The target is a type IV pilus assembly PilZ protein from Ectothiorhodospiraceae, possibly a single domain of it. Its binding site is a largely helical surface, where leucine and phenylalanine side chains lie among arginines and glutamates.

Target sequence: MNDASHDNQERRQFFRIDDTLALSWVAVAPNRIGAVMEQLRREEDLGVAAEETFAALSRRAEKLRRVQEPEIRALFELVEQRLEMLADRMLHWDRRNTRADLQQVNLSAGGVAFRTVQPVLVGECMVIRLGLLEMRRTVFAGGRVVRSQEDAPGQWWVAVAFQHIREEDQQKVLQYTLHKQSLQIKAQQKQGE

The starting design was a 63-residue minibinder with two helices: SNFMTKEERKENTQEAIQLKSYALEIADKVEKDDDLDDEIKKFLLKNAALAKKKADILIEFFS

Predicted complex (target, then binder):
Amino acid sequence: MNDASHDNQERRQFFRIDDTLALSWVAVAPNRIGAVMEQLRREEDLGVAAEETFAALSRRAEKLRRVQEPEIRALFELVEQRLEMLADRMLHWDRRNTRADLQQVNLSAGGVAFRTVQPVLVGECMVIRLGLLEMRRTVFAGGRVVRSQEDAPGQWWVAVAFQHIREEDQQKVLQYTLHKQSLQIKAQQKQGE
Amino acid sequence: SNFMTKEERKENTQEAIQLKSYALEIADKVEKDDDLDDEIKKFLLKNAALAKKKADILIEFFS
Repeated sequence: MNDASHDNQERRQFFRIDDTLALSWVAVAPNRIGAVMEQLRREEDLGVAAEETFAALSRRAEKLRRVQEPEIRALFELVEQRLEMLADRMLHWDRRNTRADLQQVNLSAGGVAFRTVQPVLVGECMVIRLGLLEMRRTVFAGGRVVRSQEDAPGQWWVAVAFQHIREEDQQKVLQYTLHKQSLQIKAQQKQGE
Repeated sequence: SNFMTKEERKENTQEAIQLKSYALEIADKVEKDDDLDDEIKKFLLKNAALAKKKADILIEFFS
């Protein structure tokens, strides 16, 4: 039952929703949250943009074997080999393969809670990548652990309060959570029929 | 965690810079080789330019 959700927004509290979405994270020093978050966003954008260019270069590799100048051929073979290795490192970031990161979370515009097998302590900082798959959007948020409870052997339920999030991304999370809450209210009303 | 470390970024950046240098070396060697067929020269210069462009993208990504 949602008897005061709109009034609570006037108090600047964020609604929370249980959902399944893509989440990955990295621990960071407190003074590094902003820098790491922006680097990861840039990497996400650049990786998407670069994929076509690398594919075009791969199509040309066969013809390079037929170059008869041994020094030139050796340099091209080295360059192609190492470019492929670096491209694989760029493309192996899980941010493009969000299915492997799919998990149950509790989400609001102000924070997220999730389960992990890595022990984290209250006060530790991290950067979080959220894949809002139904919106086809990726959000990066930096925050601090405010709760960490071992609720099964080797598993922790961890709650993070966001401290660094772009306003546009926070609005996307807010709209997402309000939408999901509305669907849950409608489902409860139908069950009451 | 799946995120790249600071040390890994630095190493990948240095390798991408080296690859850019190799691409520039290929272009220089091709320009100076008077015996290369014109069609092969055009092919090699185009691919050296594309390799340089790819290396520039990797430098920006990893740095």

None of these binders was made or tested, and every structure and binding effect is a prediction. Each design was built from the working design, the best found up to that point, and compared with it.

## Design 1: Ser1→Ala

Swapping binder Ser1 for Ala left predicted affinity about level. Neither residue at this end of the chain held a steady contact with the target, so the lost hydroxyl probably mattered little. The swap was not kept.

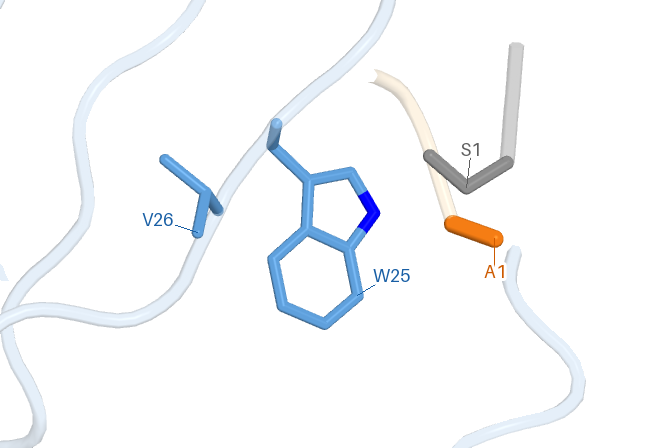
Ser1→Ala near target Trp25 and Val26, with the old side chain gray, the new one orange and target residues blue. These views use one predicted model apiece and draw its polar contacts as dashes; the text counts only contacts that most of the models share.

## Design 2: Phe61→Leu

With Phe61→Leu, predicted affinity fell sharply. In the binder's second helix, Phe61 had rested against target Glu43, Leu46 and Met90, and the variant could not be placed reliably. Leucine is also hydrophobic, but may be too small to replace the broad ring. Phe61 stayed.

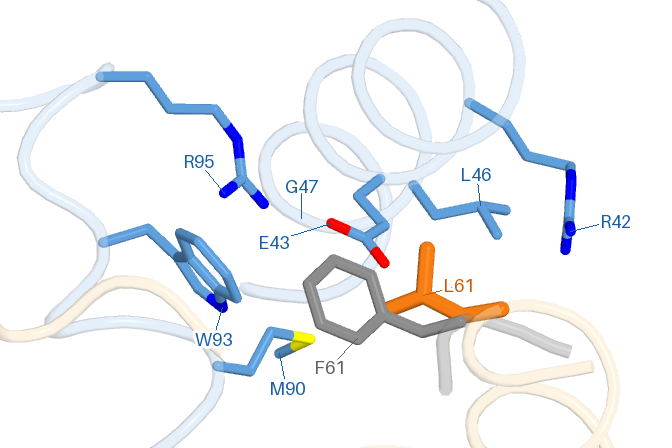
Phe61→Leu overlaid on the earlier pose, among target Glu43, Leu46, Met90 and Trp93.

## Design 3: Leu50→Gln

The Leu50→Gln design scored about even with the working design. Binder Leu50 had only grazed target Leu57, and the glutamine only grazed target Arg60. So little contact may explain why a polar residue was tolerated. The swap was set aside.

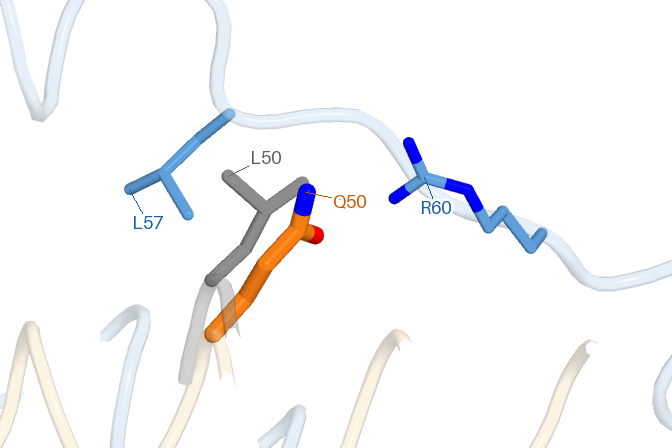
Leu50→Gln beside target Leu57 and Arg60.

## Design 4: Phe3→Ser

Phe3→Ser made no clear difference to predicted binding. From the binder's opening loop, Phe3 had reached target Ser24, Trp25, Val26, Leu40 and Trp93, whereas serine merely brushed target Trp93 and Asn97. The ring's contacts looked extensive but were apparently dispensable here. The working design was unchanged.

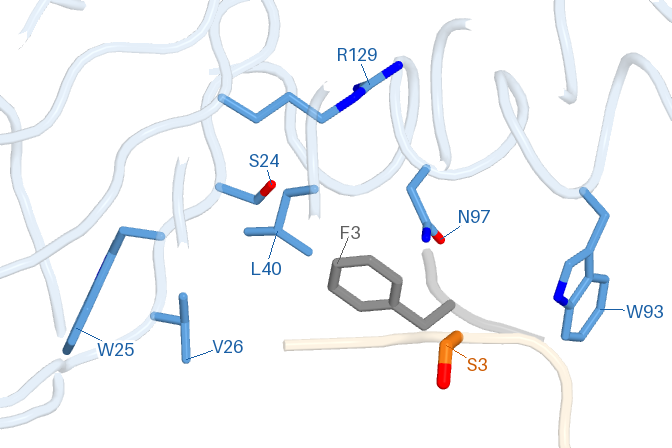
Phe3→Ser with target Ser24, Trp25, Val26, Leu40, Trp93 and Asn97.

## Design 5: Glu15→Gly

Glu15→Gly gave a far poorer predicted binder. In the binder's first helix, Glu15 had formed salt bridges with target Arg82 and Arg89 while leaning on target Leu86. The variant had no dependable pose. Glycine offers neither charge nor packing surface and tends to loosen helices, and any of these could have contributed. The swap was discarded.

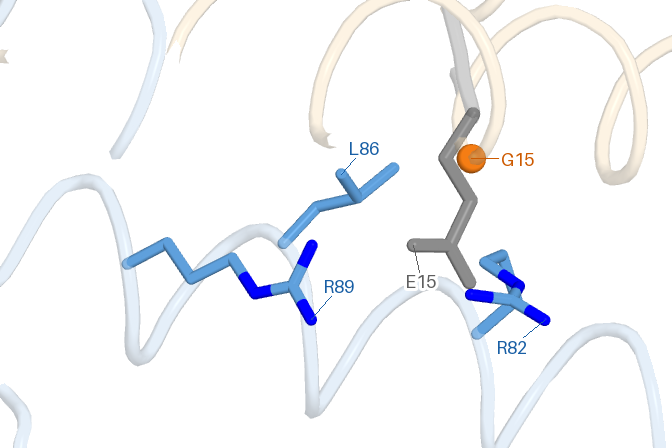
Glu15→Gly facing target Arg82, Leu86 and Arg89.

## Design 6: Glu25→Leu, Ile26→Phe and Asp33→Asn

Together, Glu25→Leu, Ile26→Phe and Asp33→Asn came out level in the prediction. Binder Leu25 still touched target Leu75 but no longer put a negative charge near target Glu71. Phe26 met target Leu75 and Phe76, as the isoleucine had. Asn33 removed a like-charge approach to target Glu69 and touched target Ile72.

Elsewhere, binder Glu15 lost its salt bridge to target Arg82, so gains and losses may have cancelled. None of the three was carried forward.

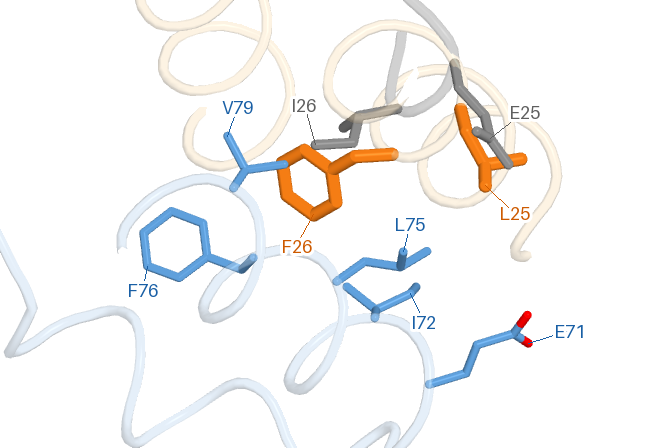
Ile26→Phe and Glu25→Leu beside target Glu71, Leu75 and Phe76.

## Design 7: Phe61→Val

The Phe61→Val design scored far below the working design. The ring's contacts with target Glu43, Leu46 and Met90 gave way to an uncertain placement, as with leucine. Two smaller hydrophobic residues had now fared badly, suggesting that this position needs aromatic size or shape. Phe61 was retained.

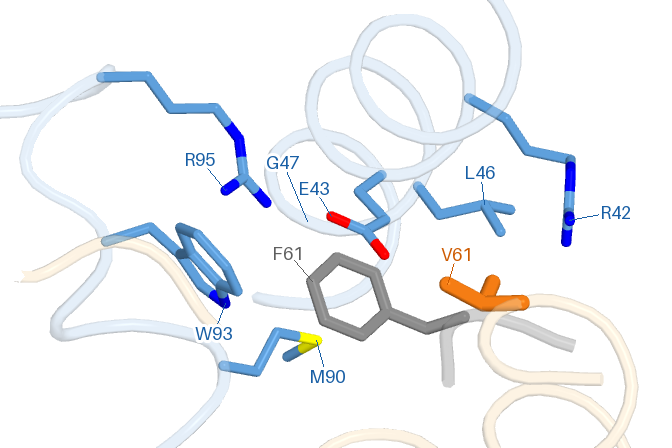
Phe61→Val overlaid on the earlier pose, among target Glu43, Leu46, Met90 and Trp93.

## Design 8: Glu15→Phe

Predicted affinity dropped steeply with Glu15→Phe, and no reliable pose emerged. Phenylalanine could not reproduce the salt bridges to target Arg82 and Arg89, and its rigid ring may have fitted badly beside target Leu86. The swap was dropped.

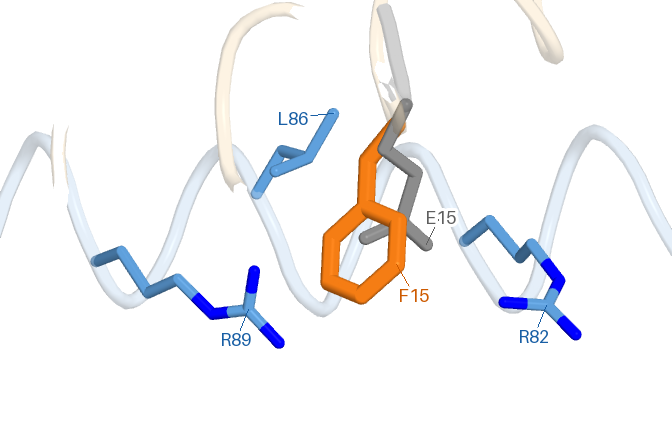
Glu15→Phe overlaid on the earlier pose, facing target Arg82, Leu86 and Arg89.

## Design 9: Gln18→Glu and Asn47→Asp

Gln18→Glu with Asn47→Asp came out ahead in the prediction. Binder position 18 had no steady target contact before or after. In the second helix, Asn47 had touched only target Phe76. Asp47 kept that contact, added target Leu64 and Arg65, and hydrogen-bonded to target Gln68.

The new contacts point toward Asp47, but both swaps added negative charge opposite an arginine-rich surface, and neither was tried alone. Both entered the working design.

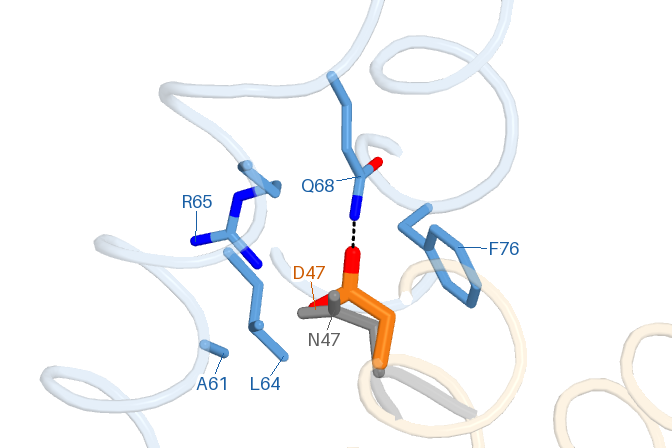
Asn47→Asp with target Leu64, Arg65, Gln68 and Phe76, the old binder overlaid on the new pose.

## Design 10: Ser1→Asp and Ala48→Glu

The pairing of Ser1→Asp and Ala48→Glu was far inferior by the score. In the working design, binder Ser1 made backbone hydrogen bonds with target Ser24 and Asp101, and binder Ala48 sat against target Phe76. The variant's position was uncertain. Aspartate might be repelled by target Asp101, or glutamate might crowd the hydrophobic ring, but the two effects could not be separated. Neither swap was kept.

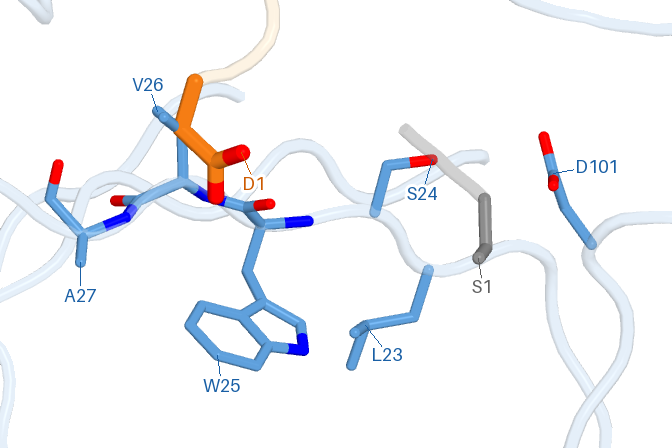
Ser1→Asp overlaid on the earlier pose, near target Ser24 and Asp101.

## Design 11: Phe3→Pro

Phe3→Pro lowered predicted affinity. Binder Phe3 had been touching target Ser24, Trp25, Val26, Leu40 and Arg129, while proline only skimmed target Trp93. Serine had given up similar contacts without penalty, so losing the ring is an incomplete explanation. Proline's constrained backbone may have mattered, as may a new like-charge approach between binder Asp47 and target Glu80. The swap was not adopted here.

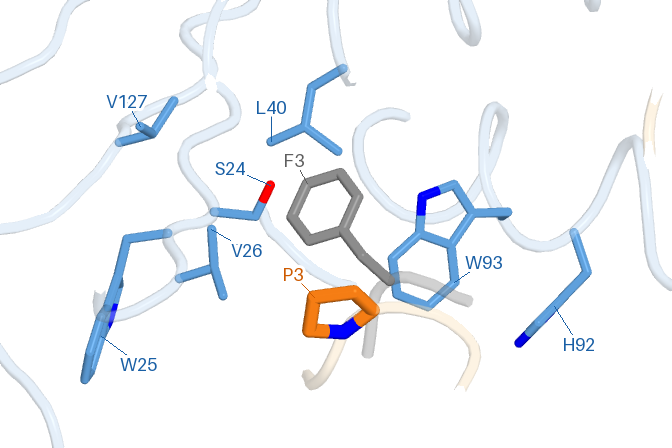
Phe3→Pro with target Ser24, Trp25, Val26, Leu40 and Trp93.

## Design 12: Asp47→Glu and Lys53→Tyr

Combining Asp47→Glu and Lys53→Tyr produced a poorer predicted binder. The longer Glu47 still touched target Phe76 and formed a salt bridge with target Arg60. However, it gave up target Leu64, Arg65 and Gln68 and came near the negative target Glu80. Tyr53 touched target Thr53, where the lysine had touched target Leu57 and approached the positive Arg60.

An added salt bridge and one relieved repulsion evidently did not offset the other changes. Both swaps were left behind.

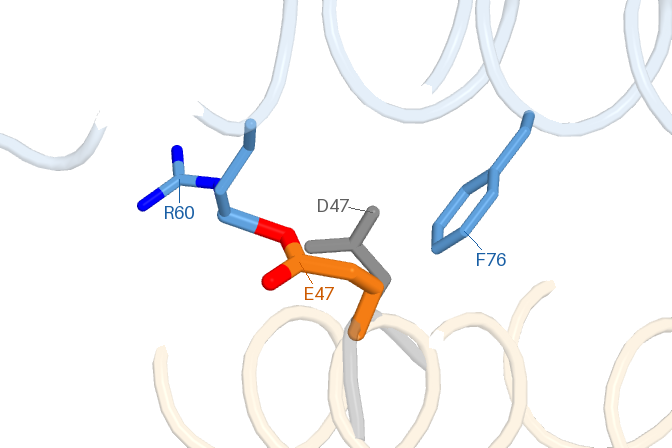
Asp47→Glu with target Arg60 and Phe76, the old binder overlaid on the new pose.

## Design 13: Leu58→Phe

Leu58→Phe came out behind in the prediction. Binder Leu58 had nestled among target Phe54, Leu83, Leu86, Ala87 and Met90. The phenylalanine kept only the last three, and the binder shifted on the target. The ring was probably too bulky for this hydrophobic patch, and Leu58 remained.

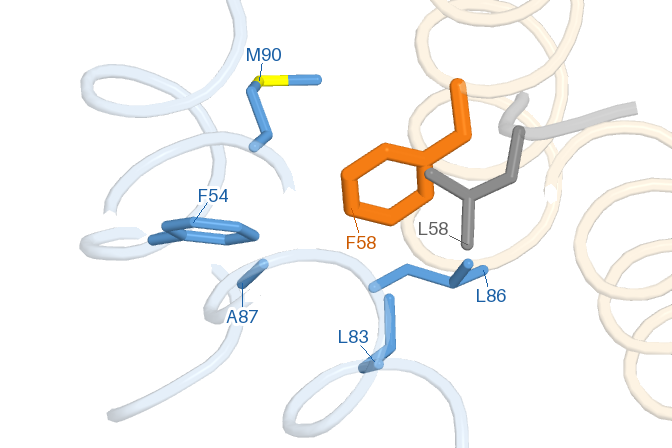
Leu58→Phe among target Phe54, Leu83, Leu86, Ala87 and Met90.

## Design 14: Lys46→Glu

Predicted affinity rose with Lys46→Glu. Binder Lys46 had lain against target Leu64, whereas the glutamate formed a salt bridge with target Arg60. Reversing the charge near that arginine plausibly accounts for the gain, which came even though binder Asp47 lost its hydrogen bond to target Gln68. Glu46 joined the working design.

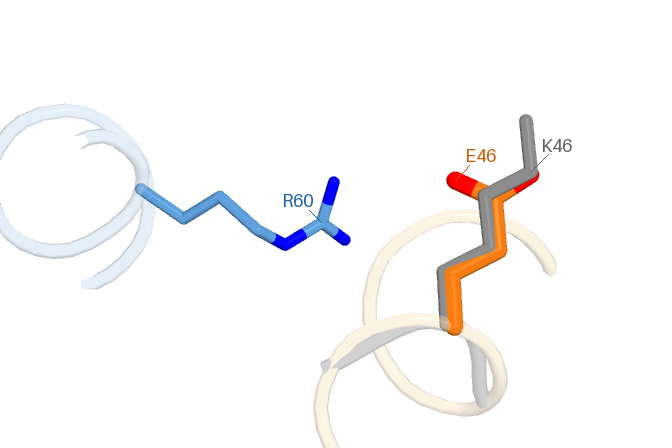
Lys46→Glu beside target Arg60, the old binder overlaid on the new pose.

## Design 15: Leu58→Phe

Applied to the updated working design, Leu58→Phe scored far below it. The ring gained target Leu83 and kept Leu86, Ala87 and Met90, but again lost target Phe54. Binder Glu15 also lost its salt bridge to target Arg82 and its contact with target Leu86. Extra bulk in the second helix seemed to disturb how the first was seated. Leucine was kept.

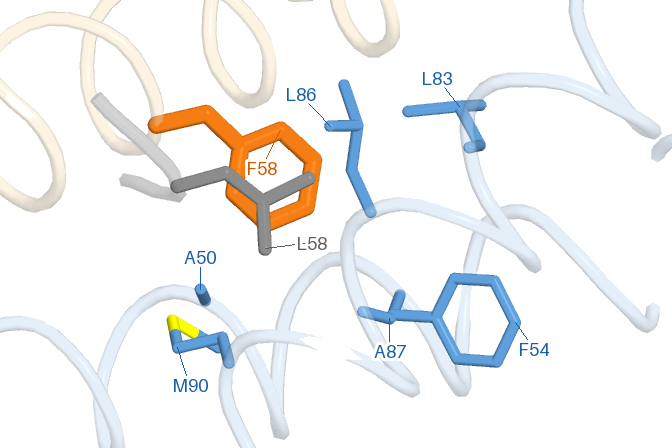
Leu58→Phe with target Phe54, Leu83, Leu86, Ala87 and Met90.

## Design 16: Phe3→Pro, Asn12→Ser and Lys54→Leu

The design carrying Phe3→Pro, Asn12→Ser and Lys54→Leu was superior by the score. Binder Pro3 rested on target Trp93, leaving the phenylalanine's patch around target Trp25. Ser12 preserved the hydrogen bond to target Arg89 but no longer reached target Leu86. Binder Lys54 had touched target Phe54 and Leu83 and formed a salt bridge with target Glu84. Its replacement settled against target Ala50, Thr53, Leu83 and Ala87.

Leucine suits those mostly nonpolar surroundings, and Pro3 alone had been unfavorable earlier. Leu54 is therefore a plausible contributor, though it was never isolated. All three were carried forward.

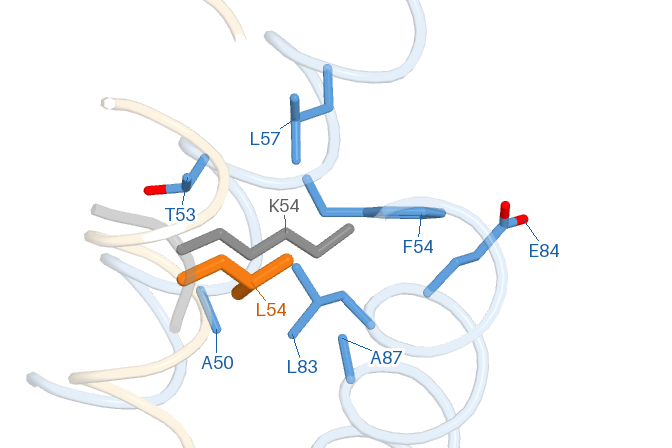
Lys54→Leu among target Ala50, Thr53, Phe54, Leu83, Glu84 and Ala87.

## Design 17: Met4→Ile and Leu44→Asn

With Met4→Ile and Leu44→Asn, predicted affinity fell. Binder Ile4 kept the methionine's contact with target Trp93 but lost target Arg89. Asn44 kept the leucine's contact with target Phe76 but lost target Ile72. A polar amide seems a poor match for those hydrophobic residues, although either swap could have been responsible. Both were discarded.

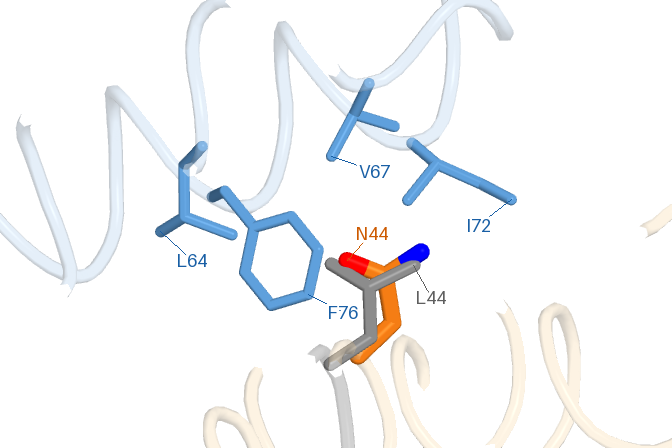
Leu44→Asn near target Leu64, Val67, Ile72 and Phe76.

## Design 18: Glu15→Leu

Glu15→Leu gave a better predicted binder. The leucine surrendered the salt bridge to target Arg82, kept target Leu86 and added target Met85. Meanwhile, binder Glu11 formed a salt bridge with target Arg89, and Glu8 made a backbone hydrogen bond with the same arginine.

A negative charge was thus not required at position 15. A medium-sized, helix-friendly side chain may matter more, which would fit the results for glycine and phenylalanine. Those were tried on the starting design, however, before Glu18 was available to pair with target Arg82. Leu15 was kept.

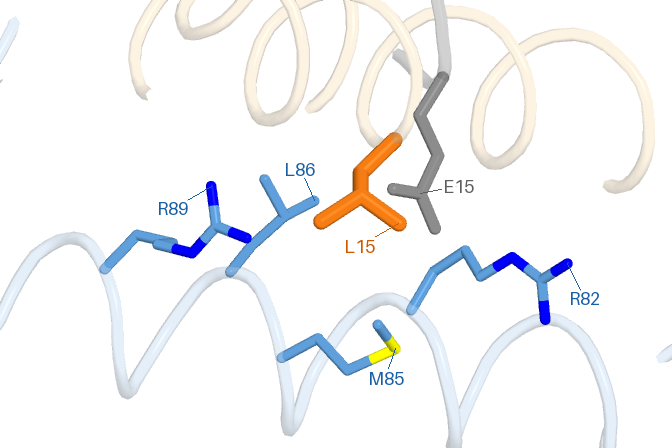
Glu15→Leu facing target Arg82, Met85, Leu86 and Arg89.

## What the target wants from a binder

Design 18 was the best overall, far ahead of the start in the prediction and with a confidently modelled interface. It carried Phe3→Pro, Asn12→Ser, Glu15→Leu, Gln18→Glu, Lys46→Glu, Asn47→Asp and Lys54→Leu.

Final sequence: SNPMTKEERKESTQLAIELKSYALEIADKVEKDDDLDDEIKKFLLEDAALAKKLADILIEFFS

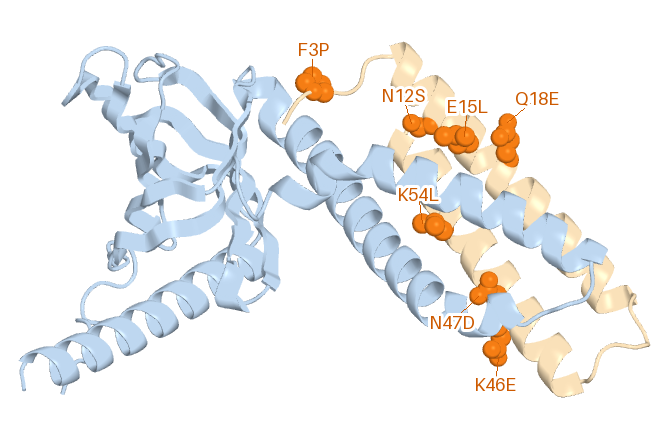
The whole final complex, with the target pale blue, the binder pale orange and the side chains changed from the start as orange spheres.

The predictions favor hydrophobic side chains of well-matched size along both binder helices. In the second, they favor aromatic Phe61 against target Leu46, Met90 and Trp93, and Leu58 against target Phe54 and Leu86. Binder Leu54 meets target Ala50, Phe54 and Leu57, and Leu44 meets target Val67 and Phe76. In the first helix, Leu15 covers target Met85 and Leu86, while Leu19 and Ile26 continue the strip past target Leu83, Leu75 and Phe76.

Around that strip, the predictions favor acidic residues facing the target's arginines. In the final model, binder Glu46 and Asp47 paired with target Arg60, Glu18 with Arg82, Glu11 with Arg89, and Glu60 with Arg42. Of these, only Glu46 was examined through a single swap.

The predictions disfavor smaller aliphatic residues at binder position 61, phenylalanine at 58, and glycine or phenylalanine at 15. More tentatively, they disfavor polar or charged residues at 44 and 48 and a longer acid at 47, each seen only alongside another swap. The opening loop appeared to contribute less, and the effect of changing it may depend on the rest of the binder.